Target, the host nuclease inhibitor protein from Pakpunavirus: MATLIIGNVNYHNHRLVDEIAGGAGYKGAARLVDECTRKITLLAPSGISAIDAKERAEVAAMIGEYLLAGFEVSIQH

Starting binder, a nanobody (VHH): QVQLQESGGGLVQPGGSLRLSCAASGFPGAPPILYWVRQAPEKGLEWVSTILLDDNYAYYKESVKGRFTVSRDNAKNTLYLQMNSLKPEDAAQYYCATAVYFFDFIFEIYRGQGTQVTVSS

Predicted complex (target, then binder):
């Protein structure tokens, strides 16, 4: 199971985390890890490569939106 | 290292069309994710579209669906953005960008210098 780790969360941007996730079909999926970090568990059990192209593109767009908004993004399997 | 060069911007009237190009080079391997992003004056960067190179699948911001089309030419490492039915709110500096993996599966994003799209009024 793959997990996105969203870092560089702060008081000014924390609501944007859920807004971006919601746009990619992960509404309400962001979980608190600590004050500056959230995680999103991806639906595919074996990570991005196990889901169809549409869902992979939605996840890729979500990653891009987080990066463009100044968040740190990593993925764990 | 990774270099991205956008071109094809210009001035068009509302309802007009433009095709932007993005020449990409310097990847350590084939980049898996390419983006079009834009920035209007005094605004932040806005995601416009994503293309997955392995699947040749594109995903769009809702406000541009049906008007913008992303495509690519793998032989030339070129990404295109066909923009039709342009509106004043589409005026912006347009960038192509890529997210790449580094150590420990950390993503970093790279973009070019951009190309200006102006929609006349």
């Amino acid at each position: 199971m793959a997990t996105l780790i969203i870092g560089n969360v702060n008081y000014h941007n924390h609501r944007l985390v859920d807004e971006i996730a919601g746009g990619a079909g992960y509404k309400g999926a962001a979980r608190l890890v600590d004050e500056c970090t959230r995680k999103i568990t991806l639906l595919a059990p074996s990570g991005i490569s196990a889901i169809d192209a549409k869902e992979r593109a939605e996840v890729a767009a979500m990653i891009g939106e987080y990066l463009l908004a100044g968040f740190e993004v990593s993925i764990q399997h | 290292q990774v270099q991205l060069q956008e071109s094809g911007g210009g001035l068009v009237q509302p309802g007009g069309s433009l095709r932007l190009s993005c020449a990409a080079s310097g990847f350590p391997g084939a980049p898996p994710i390419l983006y079009w992003v834009r920035q209007a004056p005094e605004k932040g960067l806005e995601w416009v579209s994503t293309i997955l190179l392995d699947d040749n699948y594109a995903y769009y911001k809702e406000s541009v669906k049906g008007r913008f089309t992303v495509s690519r030419d793998n032989a030339k490492n070129t990404l295109y953005l066909q923009m039709n039915s342009l509106k004043p709110e589409d005026a912006a500096q347009y960038y192509c960008a890529t997210a790449v993996y580094f150590f420990d599966f950390i993503f970093e994003i790279y973009r070019g210098q951009g190309t200006q799209v102006t929609v006349s009024s």

The site is a helical face of the target, from Ala53 to Leu68, and the neighbouring strand from Val73 to Ile75. The binder's CDR1, CDR2 and framework cover the helical face, while CDR3 reaches across to the strand. Numbering is sequential along each chain and follows no antibody scheme. All structures and binding outcomes here are computed predictions, not measurements. Each trial mutates the best design so far, called the template.

## Trial 1: Y35M

Predicted binding under Y35M is severely impaired. In the template, CDR1 Tyr35 lies against target Ala60 and Gly64 and hydrogen-bonds to their backbone. With methionine, the binder has no reliable placement. These small target residues leave the backbone accessible, which probably suits a flat ring with a hydroxyl, and methionine offers neither.

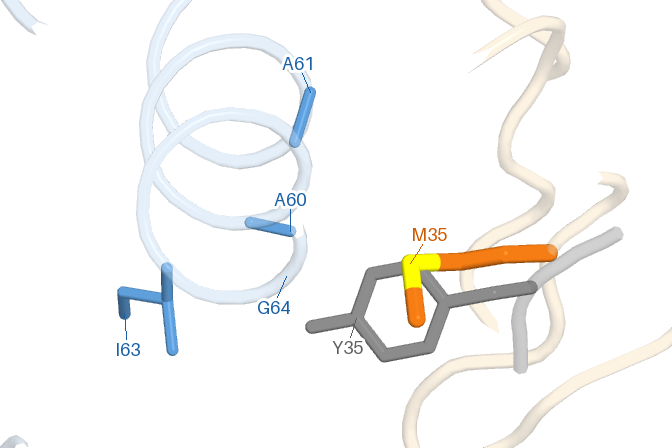
Y35M beside target Ala60 and Gly64, with the old side chain gray, the new one orange and target residues blue. Here and below, any dashes link polar atoms that lie close in one sampled model; the text goes by what most predictions agree on, which may be fewer bonds.

## Trial 2: F105I/F107K

F105I/F107K against the template: a large predicted advantage to the template. In CDR3, Phe105 and Phe107 make backbone hydrogen bonds to target Ile75 and Val73, respectively. Phe107 also nestles among target Ile63, Leu67 and the strand. The variant finds no convincing pose. Burying a lysine charge in that nonpolar patch is a plausible cause, though the mutations are not separated.

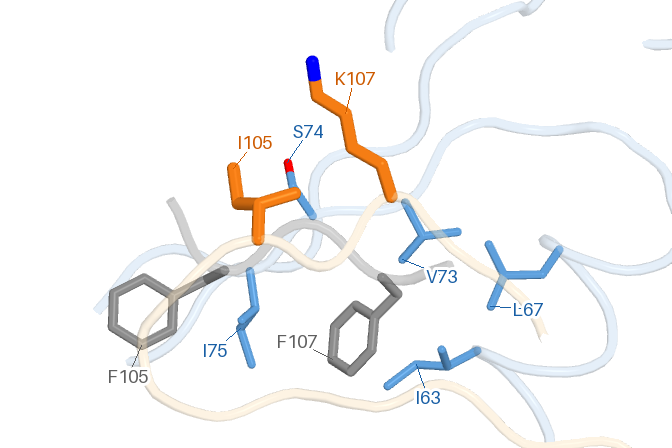
F105I/F107K laid onto the earlier design's pose, near target Ile63, Leu67, Val73 and Ile75.

## Trial 3: F105G/F107L

F105G/F107L is computed to bind much more weakly than the template. Glycine removes the ring that rests on target Ile75, and leucine puts a smaller side chain between helix and strand. The new contacts cannot be modelled with confidence. No charge is introduced this time, so lost packing or a looser loop may be responsible.

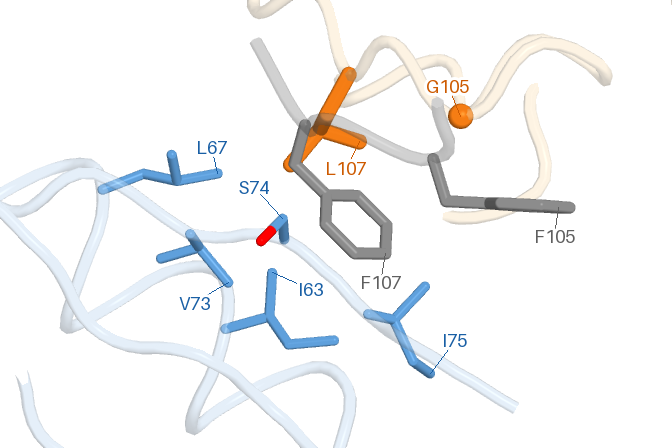
F105G/F107L laid onto the earlier design's pose, near target Ile63, Leu67, Val73 and Ile75.

## Trial 4: F107I

Given F107I, the variant is expected to fall far short of the template. This isolates binder position 107, and replacing its ring is enough to leave the pose uncertain. Hydrophobicity alone seems insufficient: isoleucine probably lacks the reach and flat surface to bridge target Ile63 and Leu67 to the strand.

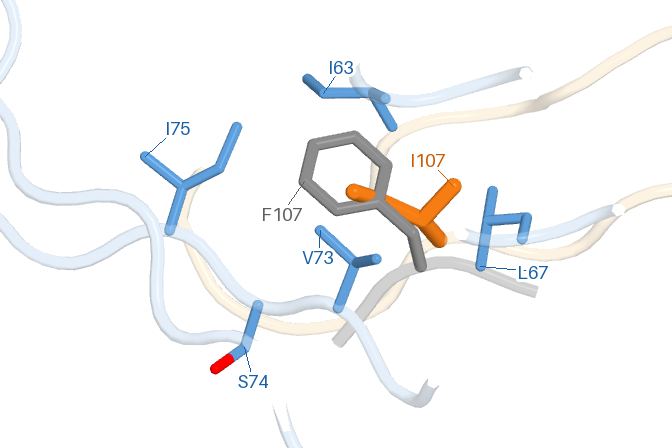
F107I among target Ile63, Leu67, Val73, Ser74 and Ile75.

## Trial 5: I109L

In the I109L variant, predicted recognition of the target is better. This CDR3 residue touches target Leu67 and Leu68 both before and after, so the contacts do not explain the gain. Leucine branches farther from the backbone and may fit that pair more comfortably. I109L enters the template.

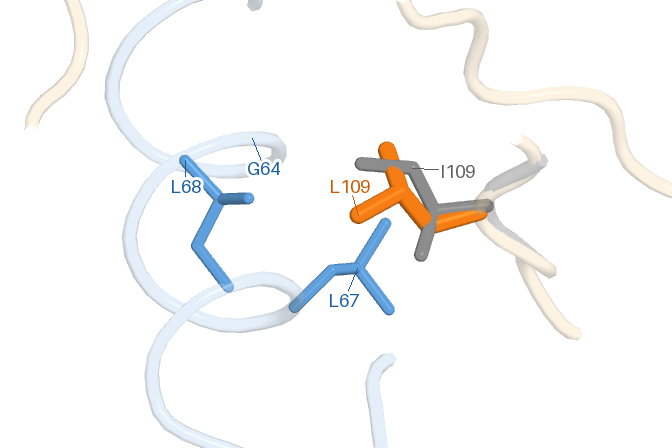
I109L beside target Gly64, Leu67 and Leu68.

## Trial 6: Y101E/F105G

Modelled binding under Y101E/F105G is greatly improved. Binder Tyr101 has no lasting contact, whereas Glu101 lies against target Ile75 and hydrogen-bonds to target His77. Gly105 gives up the ring's packing on those residues but keeps the backbone hydrogen bond to Ile75, which needs no side chain. The new polar contact, a more flexible CDR3, or both could account for the gain. Both mutations are carried forward.

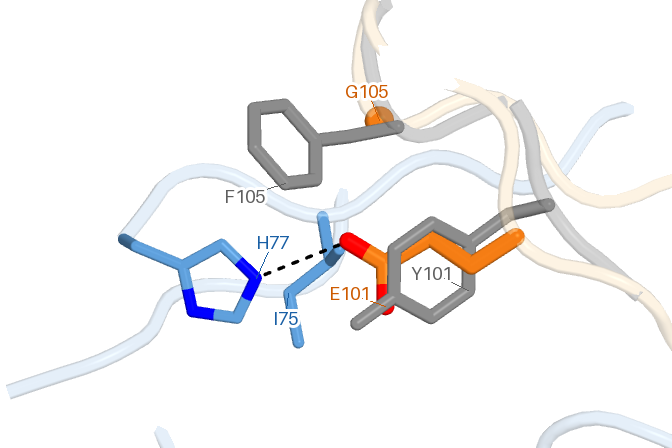
Y101E/F105G beside target Ile75 and His77.

## Trial 7: F107L/L109N

F107L/L109N against the template: the prediction heavily favors the template. The variant has no dependable pose. It loses the binder's bridging ring at 107 and replaces Leu109 with a polar amide, a poor chemical match for target Leu67 and Leu68. Either change could disrupt this hydrophobic cluster.

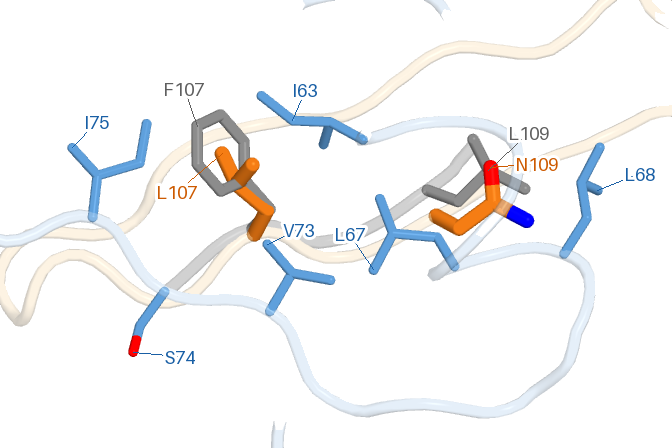
F107L/L109N near target Ile63, Leu67, Leu68, Val73 and Ile75.

## Trial 8: Y35H/L52W

Y35H/L52W is predicted to be much weaker than the template. Binder His35 still touches target Gly64 but loses Ala60 and the tyrosine's hydrogen bonds. In CDR2, Leu52 contacts target Arg56 and Ala57, while Trp52 covers Arg56 and Ala60 and hydrogen-bonds to the Arg56 backbone.

Binder Asp54 gains a salt bridge to Arg56, but binder Leu45 and Asp55 lose their packing on target Leu68 and Ala53, respectively. Losses at both ends of the helical face suggest a shifted fit that the new bonds do not repay.

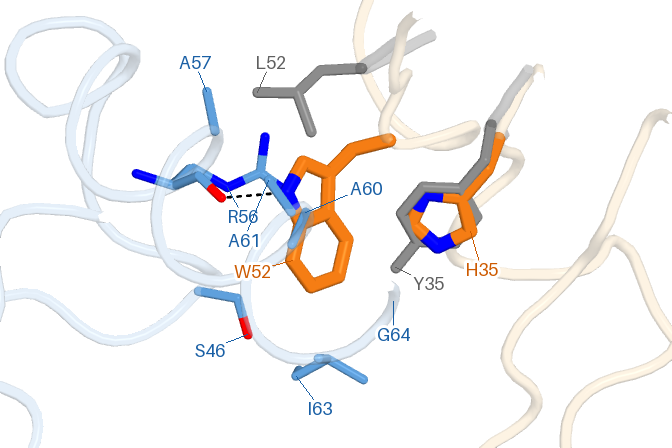
Y35H/L52W near target Arg56, Ala57, Ala60 and Gly64.

## Trial 9: Y57W/A99D

With Y57W/A99D, the variant is expected to trail the template by a wide margin. Binder Tyr57 rests on target Ala53, Lys54 and Ala57, and binder Ala99 grazes target Leu67. No trustworthy pose emerges for the variant. Tryptophan may crowd the helix, or aspartate may bring a charge too near the hydrophobic cluster.

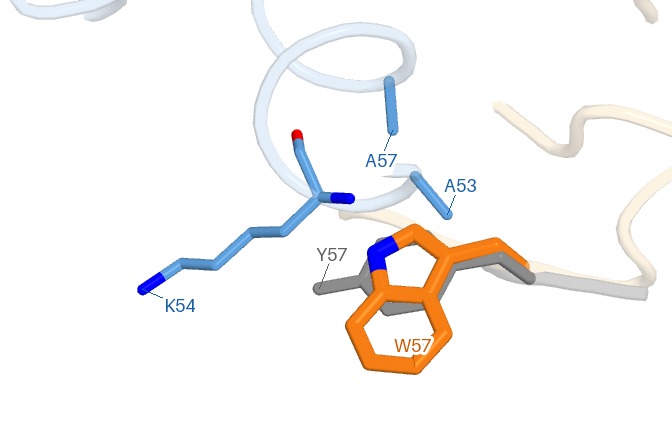
Y57W beside target Ala53, Lys54 and Ala57.

## Trial 10: Y59W/G105N

In the Y59W/G105N variant, computed recognition is far poorer. Binder Tyr59 covers target Ala57, Glu58 and Ala61, and Trp59 trades Ala61 for Lys54. Binder Asn105 keeps the backbone bond to target Ile75 and adds packing and further hydrogen bonding there. The contacts do not readily explain so large a drop, although leaving Ala61 or restricting the loop could contribute.

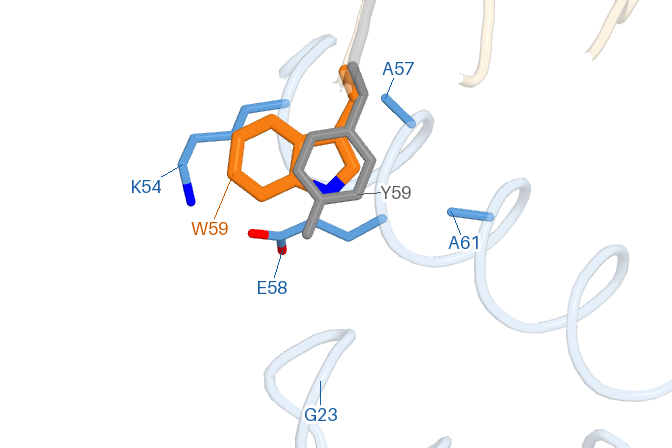
Y59W near target Lys54, Ala57, Glu58 and Ala61.

## Trial 11: Y35S/Y59N

Predicted binding under Y35S/Y59N is sharply impaired. Both binder tyrosines become short polar residues, and the complex can no longer be placed reliably. Serine and asparagine probably cannot cover the target helix from Ala57 to Gly64 as the rings do. Their separate costs are unknown.

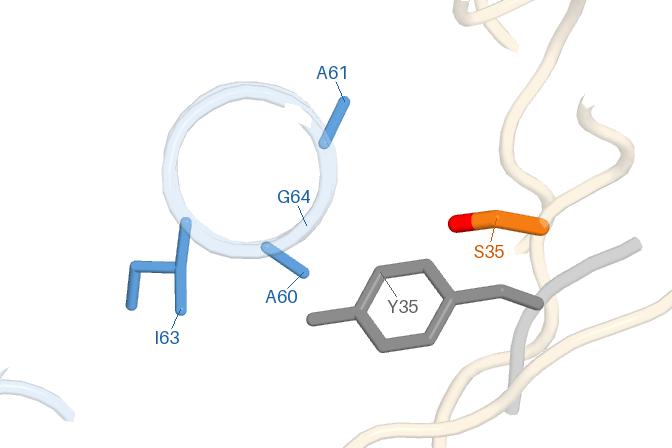
Y35S beside target Ala60, Ala61, Ile63 and Gly64.

## Trial 12: Y59I/G105W

Y59I/G105W against the template: predicted advantage to the template. Binder Ile59 keeps target Ala57 and Glu58 but misses Ala61. Trp105 retains the backbone bond to target Ile75 without adding packing, and binder Glu101 loses its hydrogen bond to target His77. Either loss may matter. Neither tryptophan nor isoleucine at 59 reproduces tyrosine's contact with Ala61.

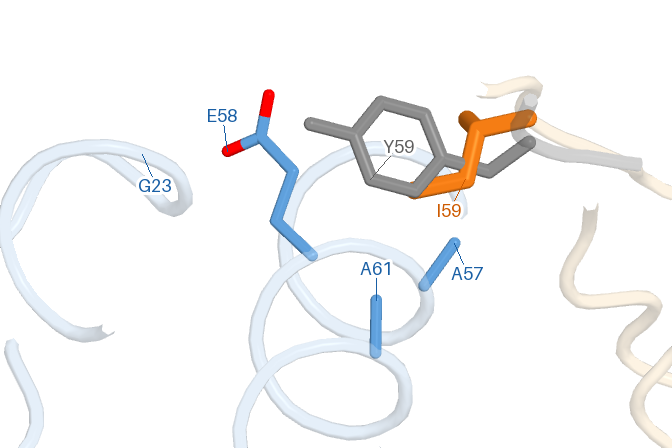
Y59I near target Ala57, Glu58 and Ala61.

## Trial 13: D55T/I106R

D55T/I106R is modelled as binding more strongly than the template. Binder Thr55 stays against target Ala53 but gives up the aspartate's salt bridge to target Arg56, which pairs with binder Asp54 instead. Arg106, like the isoleucine it replaces, only brushes target Val73 and Ser74. The relocated salt bridge may have better geometry, but neither mutation can be credited alone. Both join the template.

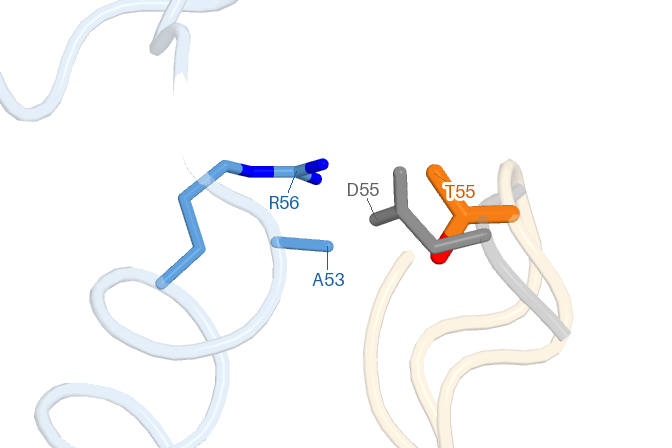
D55T beside target Ala53 and Arg56.

## Trial 14: E108S

Given E108S, the variant is expected to roughly equal the template. Binder Glu108 only skims target Leu67, and serine makes no persistent contact, so this side chain probably contributes little. The mutation is not kept.

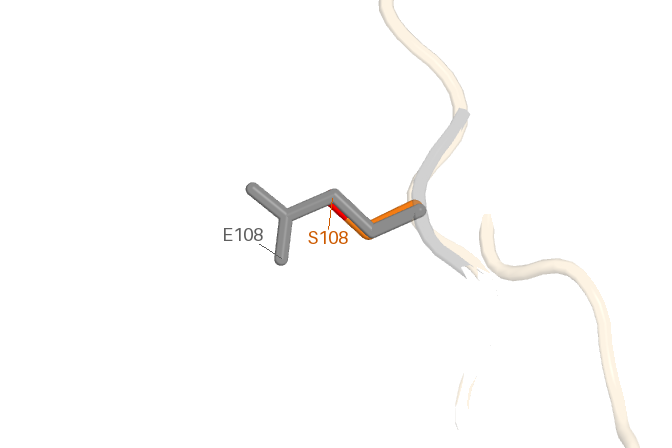
E108S, with no target residue close enough to be drawn.

## Trial 15: A99V

In the A99V variant, predicted recognition is essentially unchanged. Binder Ala99 lightly touches target Leu67, and valine also grazes Ile63. Binder Tyr59 gains a hydrogen bond to the target Gly23 backbone, while Tyr35 loses its bond to target Gly64 and Phe107 its packing on Leu67. These shifts may cancel out. The template keeps alanine.

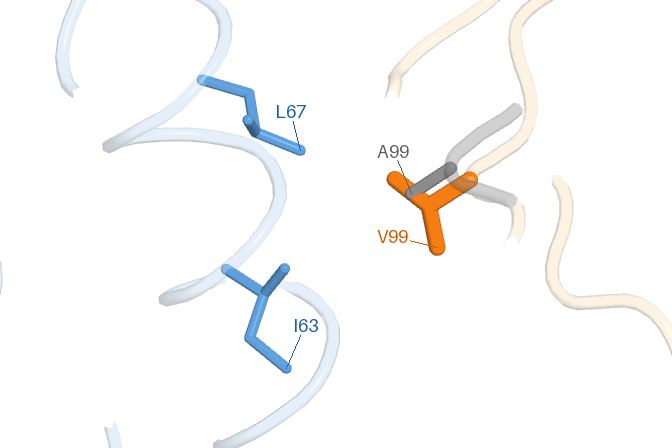
A99V beside target Ile63 and Leu67.

## Trial 16: T50V

Computed binding under T50V is preserved at about the template's level. Binder Thr50 makes only glancing contact with target Ala57, Ala60 and Ala61. The similarly sized valine settles against Ala61, and binder Trp47 gains a hydrogen bond to target Glu65. The added contacts bring no clear benefit, and threonine stays.

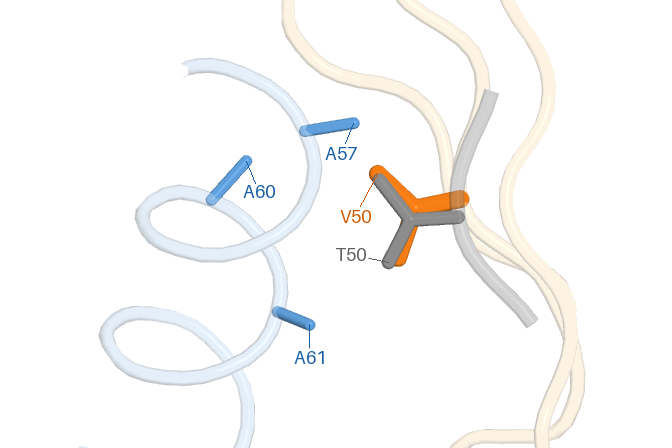
T50V beside target Ala57, Ala60 and Ala61.

## Final design

The best design overall: QVQLQESGGGLVQPGGSLRLSCAASGFPGAPPILYWVRQAPEKGLEWVSTILLDTNYAYYKESVKGRFTVSRDNAKNTLYLQMNSLKPEDAAQYYCATAVEFFDGRFELYRGQGTQVTVSS

It carries D55T/Y101E/F105G/I106R/I109L. Its interface is modelled with confidence, and it is predicted to bind far better than the starting nanobody.

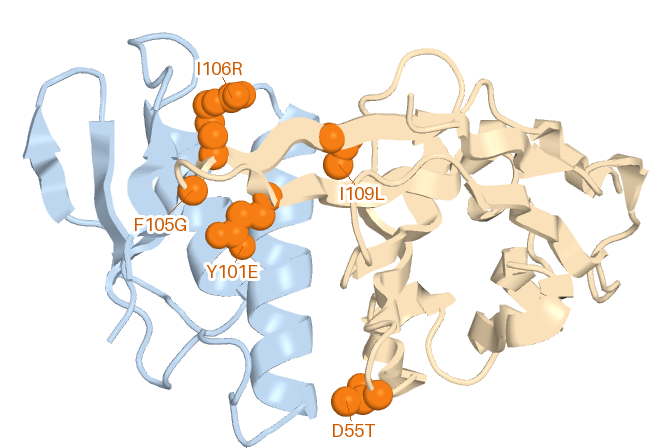
The whole final complex, with the target pale blue, the binder pale orange and side chains that differ from the start as orange spheres.

## What this target wants

The predictions favor aromatic residues over the target's alanine-rich helix. Binder Tyr35 supplies both packing and hydrogen bonds at Ala60 and Gly64. Tyr57 and Tyr59 also look worth keeping, though they are only mutated alongside other positions. The hydrophobic patch between helix and strand is best served by binder Phe107, with Leu109 on target Leu67 and Leu68 and framework Val37 and Leu45 also on Leu68.

At the edges, the favored design bonds its backbone to the target strand through positions 105 and 107. Glycine suffices at 105 when paired with Glu101, which still rests on target Ile75 in the final model, although its hydrogen bond to His77 is no longer seen. An aspartate in CDR2, finally Asp54, partners target Arg56. Binder positions 50 and 99 tolerate valine, and 108 tolerates serine.

The predictions argue against replacing Tyr35 or Phe107, even with the nonpolar residues tried. Paired mutations also caution against tryptophan at binder positions 52, 57 and 59, and against charged or polar side chains at 99, 107 and 109, which face the target's hydrophobic patch.